Design review of a minibinder against a Macrococcus ImmA/IrrE family metallo-endopeptidase

The target was an ImmA/IrrE family metallo-endopeptidase from Macrococcus, or possibly one domain of it.

Target sequence: MEFTYDELFSPFVMKRLDTINLSDLIVPIDGEYQIDVVSICNKLNLNIEYGDYPYSGQCDKENNTIFVNKFEAPVRQRFTIAHELGHYVLNHSGKPFRISDPNKYLINQHIERLANKFAAELLMPRKLMIHLLLKYIESNNWDSNELTDRQIDQLTKSVATELKVSKEALTYRIANERIFN

Starting binder sequence: MKKFLIKKFLAFIDRYLETGKIDEKVLEAFVRQFRKLGMSKFEIENLAHNFSKELQEKVKKILEE

In silico complex, binder last:
């Protein structure tokens, strides 16, 4: 079974990407299951520049460019790209930090949470996570209704590898979506 | 600025971002309260711009009244 990206993404993500056509991007039946975040950036006419920076990533909306630290692991870079894409599509101007509002810490924290939410939902769509979890449950001949904590940990490692995300990110995403209740 | 009012505004933003719908009466109420608490028109517009250009434009219209 293959999925088009517009079948996978949450309403939150889809609303942020409604200016581009996602139906020609797919997750194939066999092959690479990870979301191609770079192709999404390309459809938005965003440049991705890898360099030696003092930060993991940055979004320069005025120049349509996402900057990524070239010395970070590819899994980390993919999350960074998705996170900075989140800032871009959520219209985070990149300059709210110059406001003298004593509550700017609270606002900035919320802005970062929204960018993290976007990245997680983009890289780890619920339907795709469930598909891959069920695939591994079946390949191990396990009962999806009687999984041990050890089996859940093994599934999480396997699916994180398939999606090219950290185990920690997928663990948080699974808990947040209440996949195992 | 009052933390409580900011937290309520952020909850309104979350509902807007999930639904794509702006409750304009509620937005107007927030803008009035921000002005009453001493935020400048520029500060309120900038706060809204952090979350969407559509929201900023509606705030600008409210502040012109």
């Amino acid at each position: 079974m293959e999925f088009t990206y517009d079948e996978l993404f949450s309403p939150f993500v889809m609303k942020r990407l409604d200016t581009i056509n996602l139906s020609d991007l797919i997750v194939p039946i066999d092959g690479e299951y990870q979301i191609d975040v770079v192709s999404i950036c390309n459809k938005l006419n965003l440049n991705i520049e890898y360099g030696d920076y003092p930060y993991s990533g940055q979004c320069d909306k005025e120049n349509n460019t996402i900057f990524v630290n070239k010395f970070e692991a590819p899994v980390r870079q993919r999350f960074t790209i998705a996170h900075e894409l989140g800032h871009y599509v959520l219209n985070h101007s990149g300059k709210p930090f110059r406001i003298s509002d004593p509550n700017k810490y609270l606002i900035n924290q919320h802005i970062e949470r929204l960018a993290n939410k976007f990245a997680a939902e983009l890289l780890m769509p619920r339907k795709l996570m469930i598909h891959l979890l069920l695939k591994y449950i079946e390949s191990n001949n396990w009962d999806s209704n009687e999984l041990t904590d050890r089996q859940i940990d093994q599934l999480t490692k396997s699916v994180a590898t398939e999606l090219k995300v950290s185990k920690e990110a997928l663990t948080y995403r699974i808990a947040n979506e209440r996949i195992f209740n | 600025m009052k933390k409580f009012l900011i937290k309520k505004f952020l909850a309104f933003i979350d509902r807007y971002l999930e639904t794509g719908k702006i409750d304009e009466k509620v937005l107007e109420a927030f803008v009035r309260q921000f002005r009453k608490l001493g935020m400048s028109k520029f500060e309120i517009e900038n706060l809204a711009h952090n979350f969407s250009k559509e929201l900023q434009e509606k705030v600008k219209k409210i502040l012109e009244e």

All structures and changes in binding described here were computed, and none was measured in the lab.

Trial 1 made the change N50I in the binder's third helix, where the asparagine had rested against target I111. The predicted consequence for complex formation was a gain, and the variant became the incumbent. Isoleucine kept the same partner, and its nonpolar surface probably suited that hydrocarbon side chain better than an amide had.

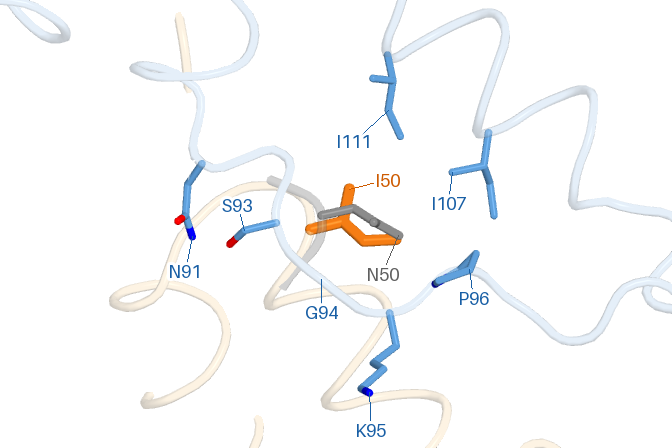
N50I near target I107 and I111, with the old side chain gray, the new one orange and target residues blue. Throughout, dashed lines are the polar contacts of just the one model drawn; only those that persist from model to model count as bonds in the text.

Trial 2 tested D14Y in the binder's first helix, replacing an aspartate that hydrogen-bonded to target H110. With this change, the modelled interaction was severely undermined, and D14 stayed. The variant could not be placed reliably on the target. Loss of the hydrogen bond, the bulk of the ring, or both may have been responsible.

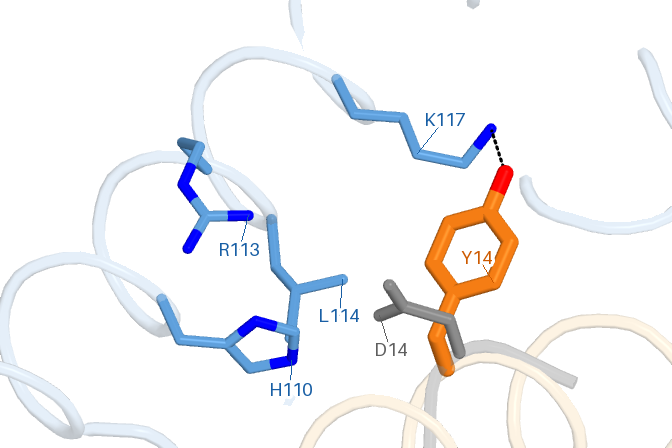
D14Y with target H110, R113, L114 and K117.

Trial 3 introduced K53R in the binder's fourth helix, where lysine only grazed target N91. Predicted affinity was maintained, and the incumbent stood. Arginine made equally faint contact, so exchanging positive side chains at this margin apparently mattered little.

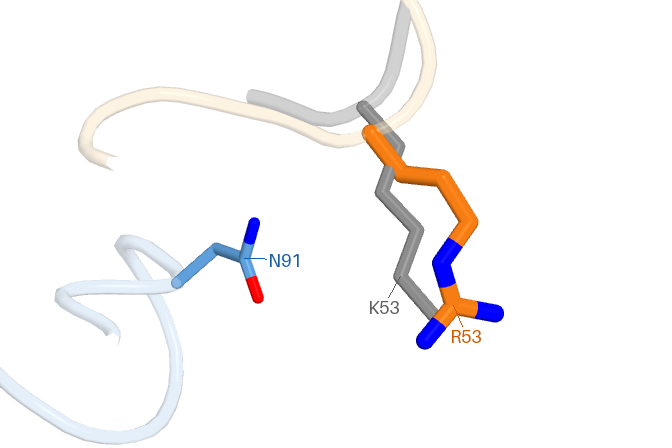
K53R beside target N91.

Trial 4 tried L10N, at a first-helix leucine that lay against target H110. The binder carrying it was predicted to underperform the incumbent by a wide margin and was dropped. No dependable bound arrangement emerged. A small polar amide probably could not supply the nonpolar cover that leucine had given the histidine ring.

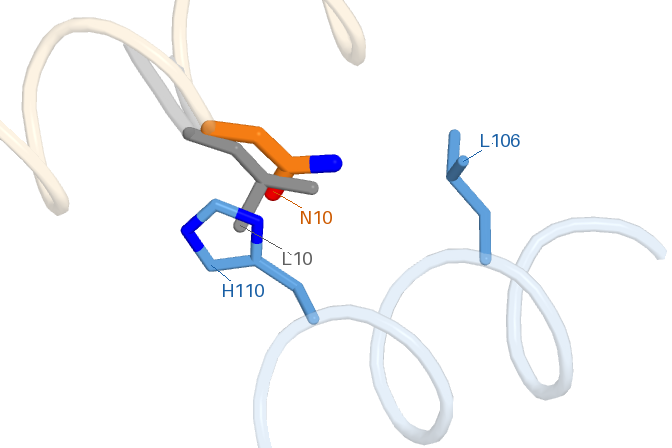
L10N laid onto the earlier design's pose, with target L106 and H110.

Trial 5 made H49N in the third helix, where the binder's histidine shared a backbone hydrogen bond with target N91. Computed affinity showed no real departure from the incumbent, which kept H49. Asparagine preserved that bond and added another to N91, perhaps without benefit because exposed polar groups bond about as well to water.

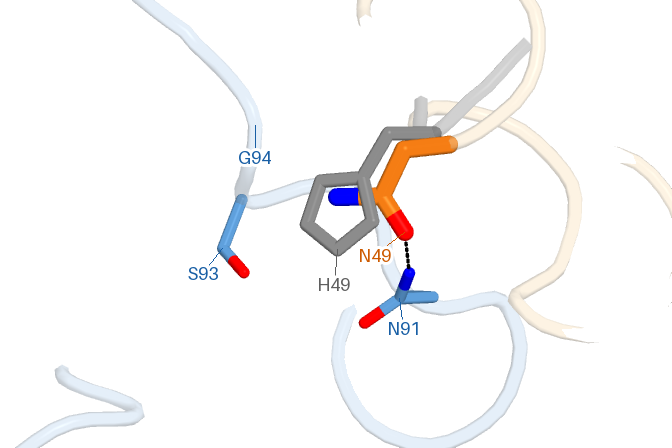
H49N with target N91, S93 and G94.

Trial 6 returned to the binder leucine against target H110 with L10T. The expected consequence for complex formation was a large loss, so leucine remained. The model gave no trustworthy placement. Threonine is shorter, more polar and less favorable in a helix, any of which could have contributed.

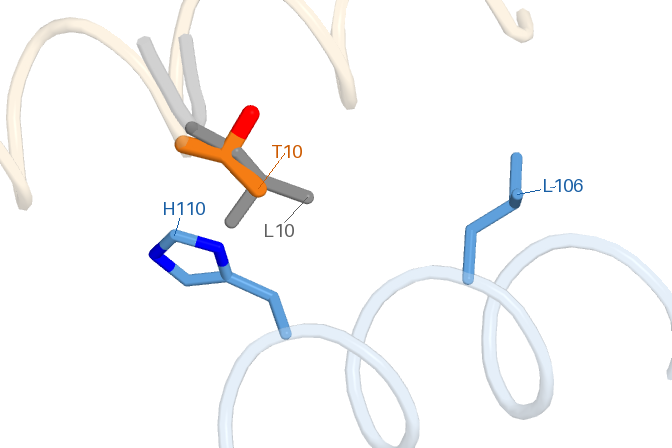
L10T alongside target L106 and H110.

Trial 7 tested F51M, at a third-helix phenylalanine that leaned on target L114. Due to F51M, the predicted interaction was greatly weakened, and the change was discarded. The complex was too uncertain for contacts to be read. Methionine is also hydrophobic, which suggested that the ring's shape and rigidity mattered.

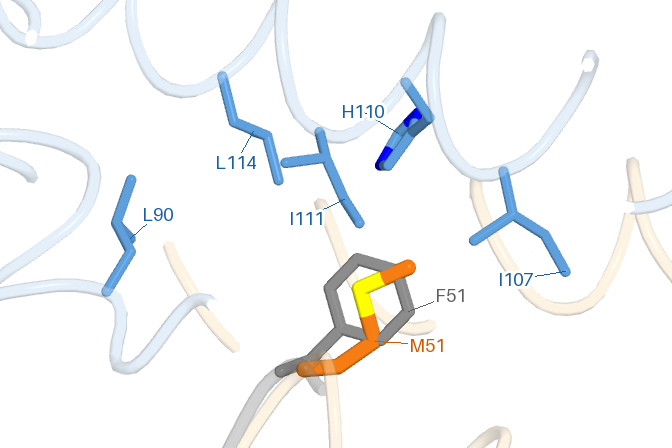
F51M among target L90, I107, H110, I111 and L114.

Trial 8 tried F51Y at the same binder phenylalanine against target L114. Predicted affinity improved, and F51Y joined N50I in the incumbent. Tyrosine held on to L114, also met target H110 and I111, and hydrogen-bonded to H110. Binder I13 came into contact with H110 as well. The likely advantage was a polar anchor added without giving up the ring.

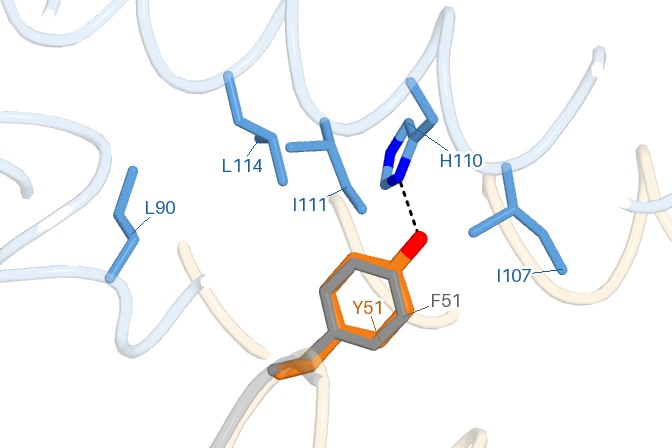
F51Y with target H110, I111 and L114 among its neighbors.

Trial 9 introduced K3Q near the start of the binder's first helix, where lysine lay along target L106. This binder matched the incumbent in predicted binding and was not adopted. Glutamine maintained the contact, suggesting that it did not depend on a positive charge.

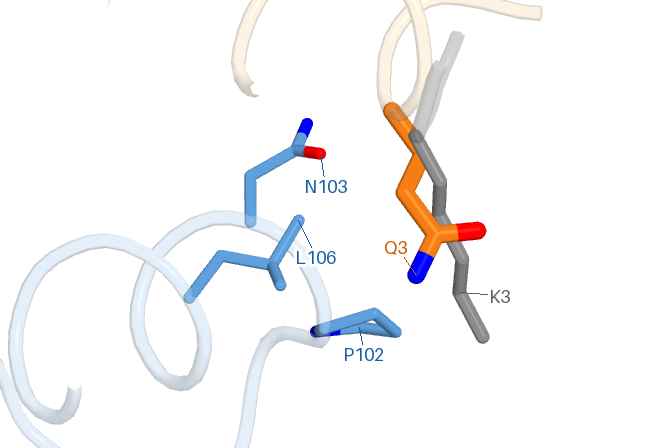
K3Q with target P102, N103 and L106.

Trial 10 replaced the same lysine beside target L106 through K3F. Modelled affinity stayed about level with the incumbent, and K3 was retained. Phenylalanine also rested on L106, but extra hydrophobic surface seemed to offer nothing here.

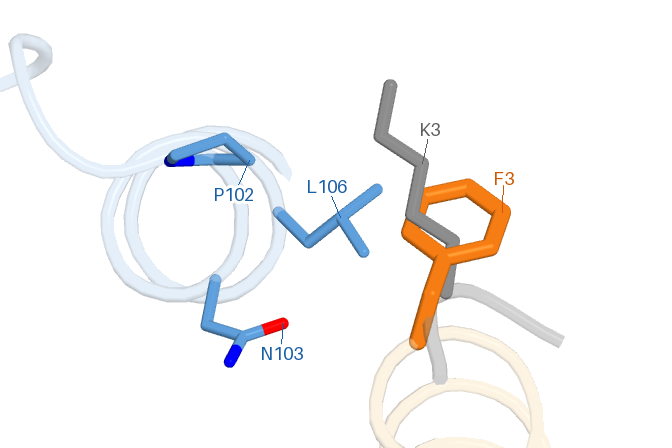
K3F near target P102, N103 and L106.

Trial 11 made L10F, again at the binder leucine that touched target H110. For complex formation, the prediction was a gain, and the change was carried forward. Phenylalanine spanned target L106, I107 and H110, while binder M1 replaced binder I6 against target N103. Together with the asparagine and threonine results, this suggested that position 10 rewarded broad nonpolar coverage of the target helix.

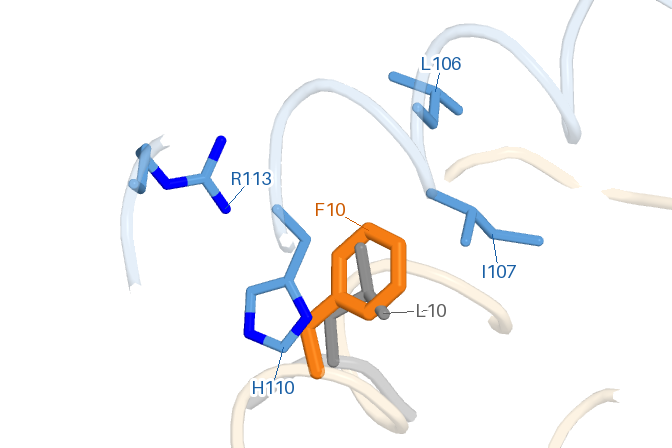
L10F with target L106, I107, H110 and R113.

Trial 12 tested L17P in the binder's first helix. The leucine had nestled among target F12, R16 and L114, with a backbone hydrogen bond to R16. Owing to this change, the computed interaction was badly undermined, and L17 stayed. No credible bound structure resulted. Proline lacks the amide hydrogen that helices use, so it may have distorted the backbone as well as removing the leucine's contacts.

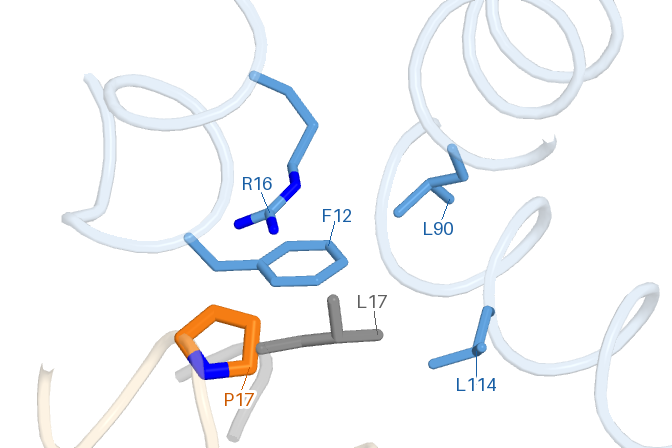
L17P laid onto the earlier design's pose, with target F12, R16, L90 and L114.

Trial 13 tried L47E, at a third-helix leucine seated against target I107. Predicted affinity worsened sharply, and the incumbent held. Glutamate still reached I107. Elsewhere, binder I6 and I50 picked up target L106 and I107 respectively, and binder M1 lost target N103. The probable cost was stripping water from a charged group to set it against a hydrophobic surface.

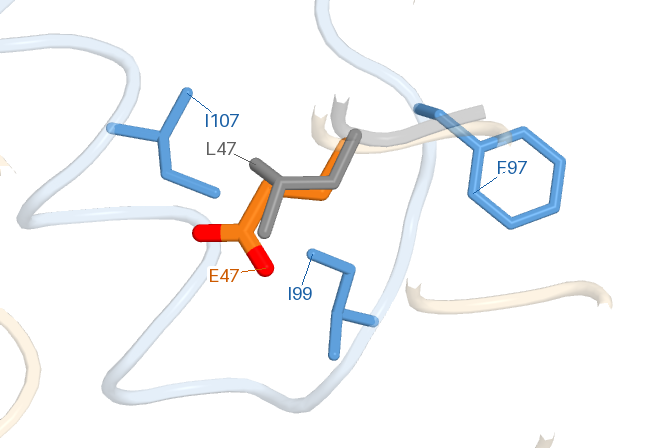
L47E with target F97, I99 and I107.

Trial 14 made L47A at that same binder leucine against target I107. The variant was predicted to underperform the incumbent, though less severely than L47E, and was set aside. Alanine only brushed target I99 and I107. It presumably left the patch underfilled while avoiding the penalty of a charge.

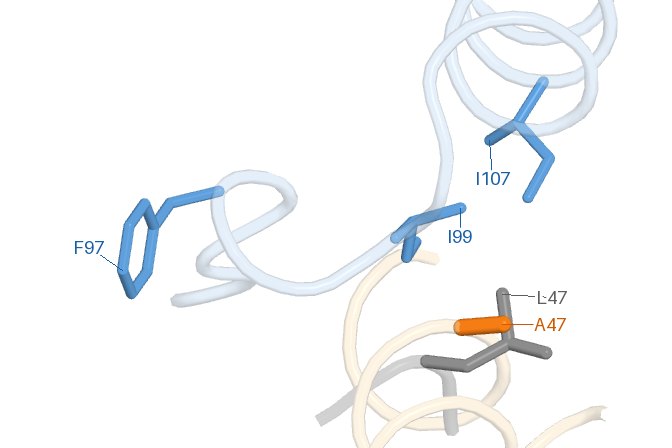
L47A beside target F97, I99 and I107.

Trial 15 introduced K3A at the binder lysine lying along target L106. Expected affinity did not depart appreciably from the incumbent, so lysine stayed. Alanine scarcely reached L106. With glutamine and phenylalanine also neutral, this contact appeared to contribute little.

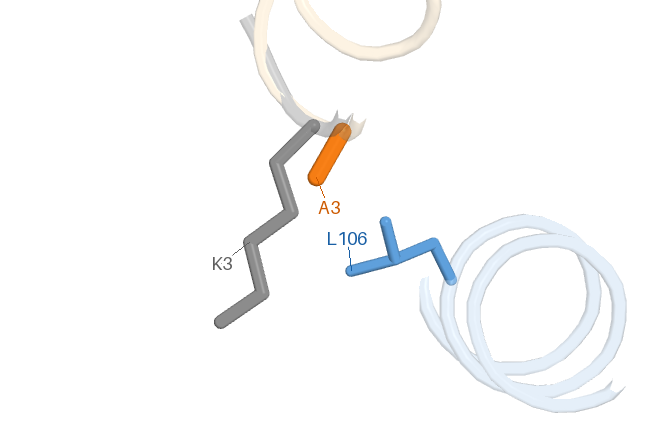
K3A next to target L106.

Trial 16 tested E18D in the binder's first helix. The glutamate formed a salt bridge with target K117 but also sat near the negatively charged target E121. The modelled effect on complex formation was a gain, and E18D entered the incumbent. Aspartate kept the salt bridge, and the close approach to E121 disappeared. The shorter side chain probably eased repulsion while preserving attraction.

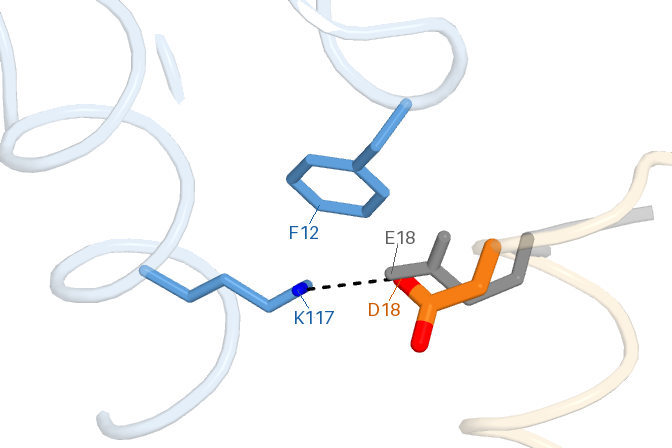
E18D with target F12 and K117.

Trial 17 tried K2L in the binder's N-terminal loop, where lysine had no consistent contact with the target. The predicted interaction was essentially undisturbed, and the change was not kept. Leucine settled against target N103, but a contact between a loop and a polar side chain may have been worth little.

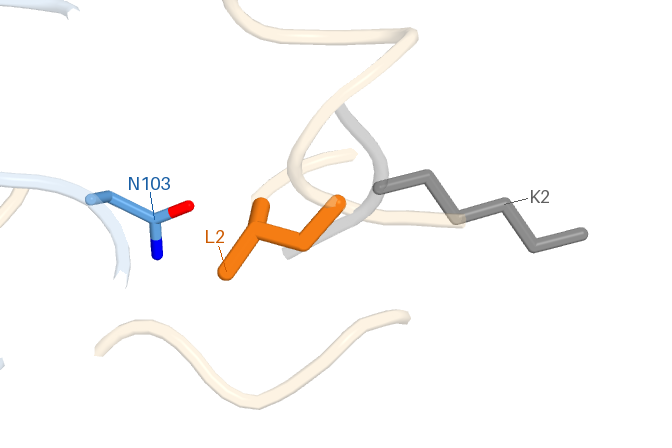
K2L beside target N103.

Trial 18 made F10K, at the binder phenylalanine covering target L106, I107 and H110. Computed affinity worsened greatly, and F10 remained. Lysine touched only H110, and new contacts from binder I6 to target L106 and from binder I50 to target I107 did not compensate. The loss of nonpolar coverage was again the likely cause, possibly compounded by the charge.

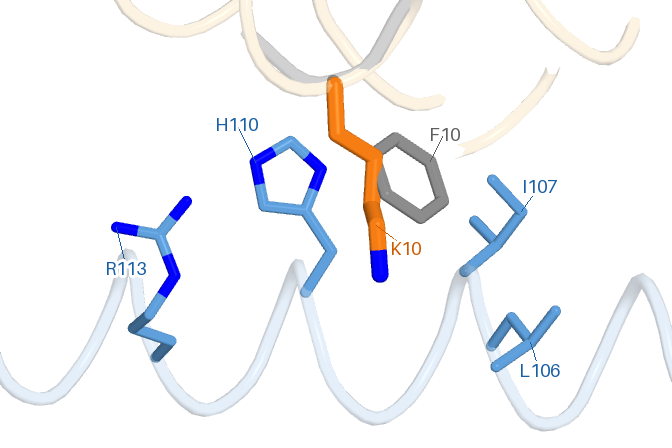
F10K with target L106, I107, H110 and R113.

The best design overall carried L10F+E18D+N50I+F51Y. It was predicted to bind far better than the starting binder, and its interface was modelled with confidence.

Final binder sequence: MKKFLIKKFFAFIDRYLDTGKIDEKVLEAFVRQFRKLGMSKFEIENLAHIYSKELQEKVKKILEE

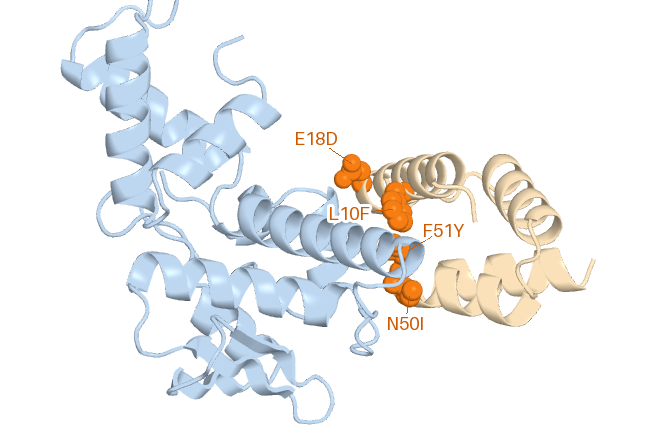
The whole final complex, with the target pale blue, the binder pale orange and the side chains changed by L10F+E18D+N50I+F51Y as orange spheres.

The predictions favored a binder that covered the target helix from L106 to L114 with substantial nonpolar side chains. On the binder, that meant phenylalanine at 10 across target L106, I107 and H110, leucine at 47 against target I107, and isoleucine at 50, which finished against target F97 and I111. Position 51 favored an aromatic ring, preferably tyrosine, which touched target L114 and hydrogen-bonded to target H110. Leucine at 17 linked target F12, R16 and L114, although only proline was tried in its place.

The favored charged residues on the binder were aspartate at 14, bonded to target H110 and compared only with tyrosine, and aspartate at 18, paired with target K117 and clear of target E121. The changes tried at binder positions 2, 3, 49 and 53 made little predicted difference, even when they added a contact. The predictions argued against polar or charged side chains at 10, a negative charge or a very small side chain at 47, methionine at 51, a bulky ring at 14 and proline at 17.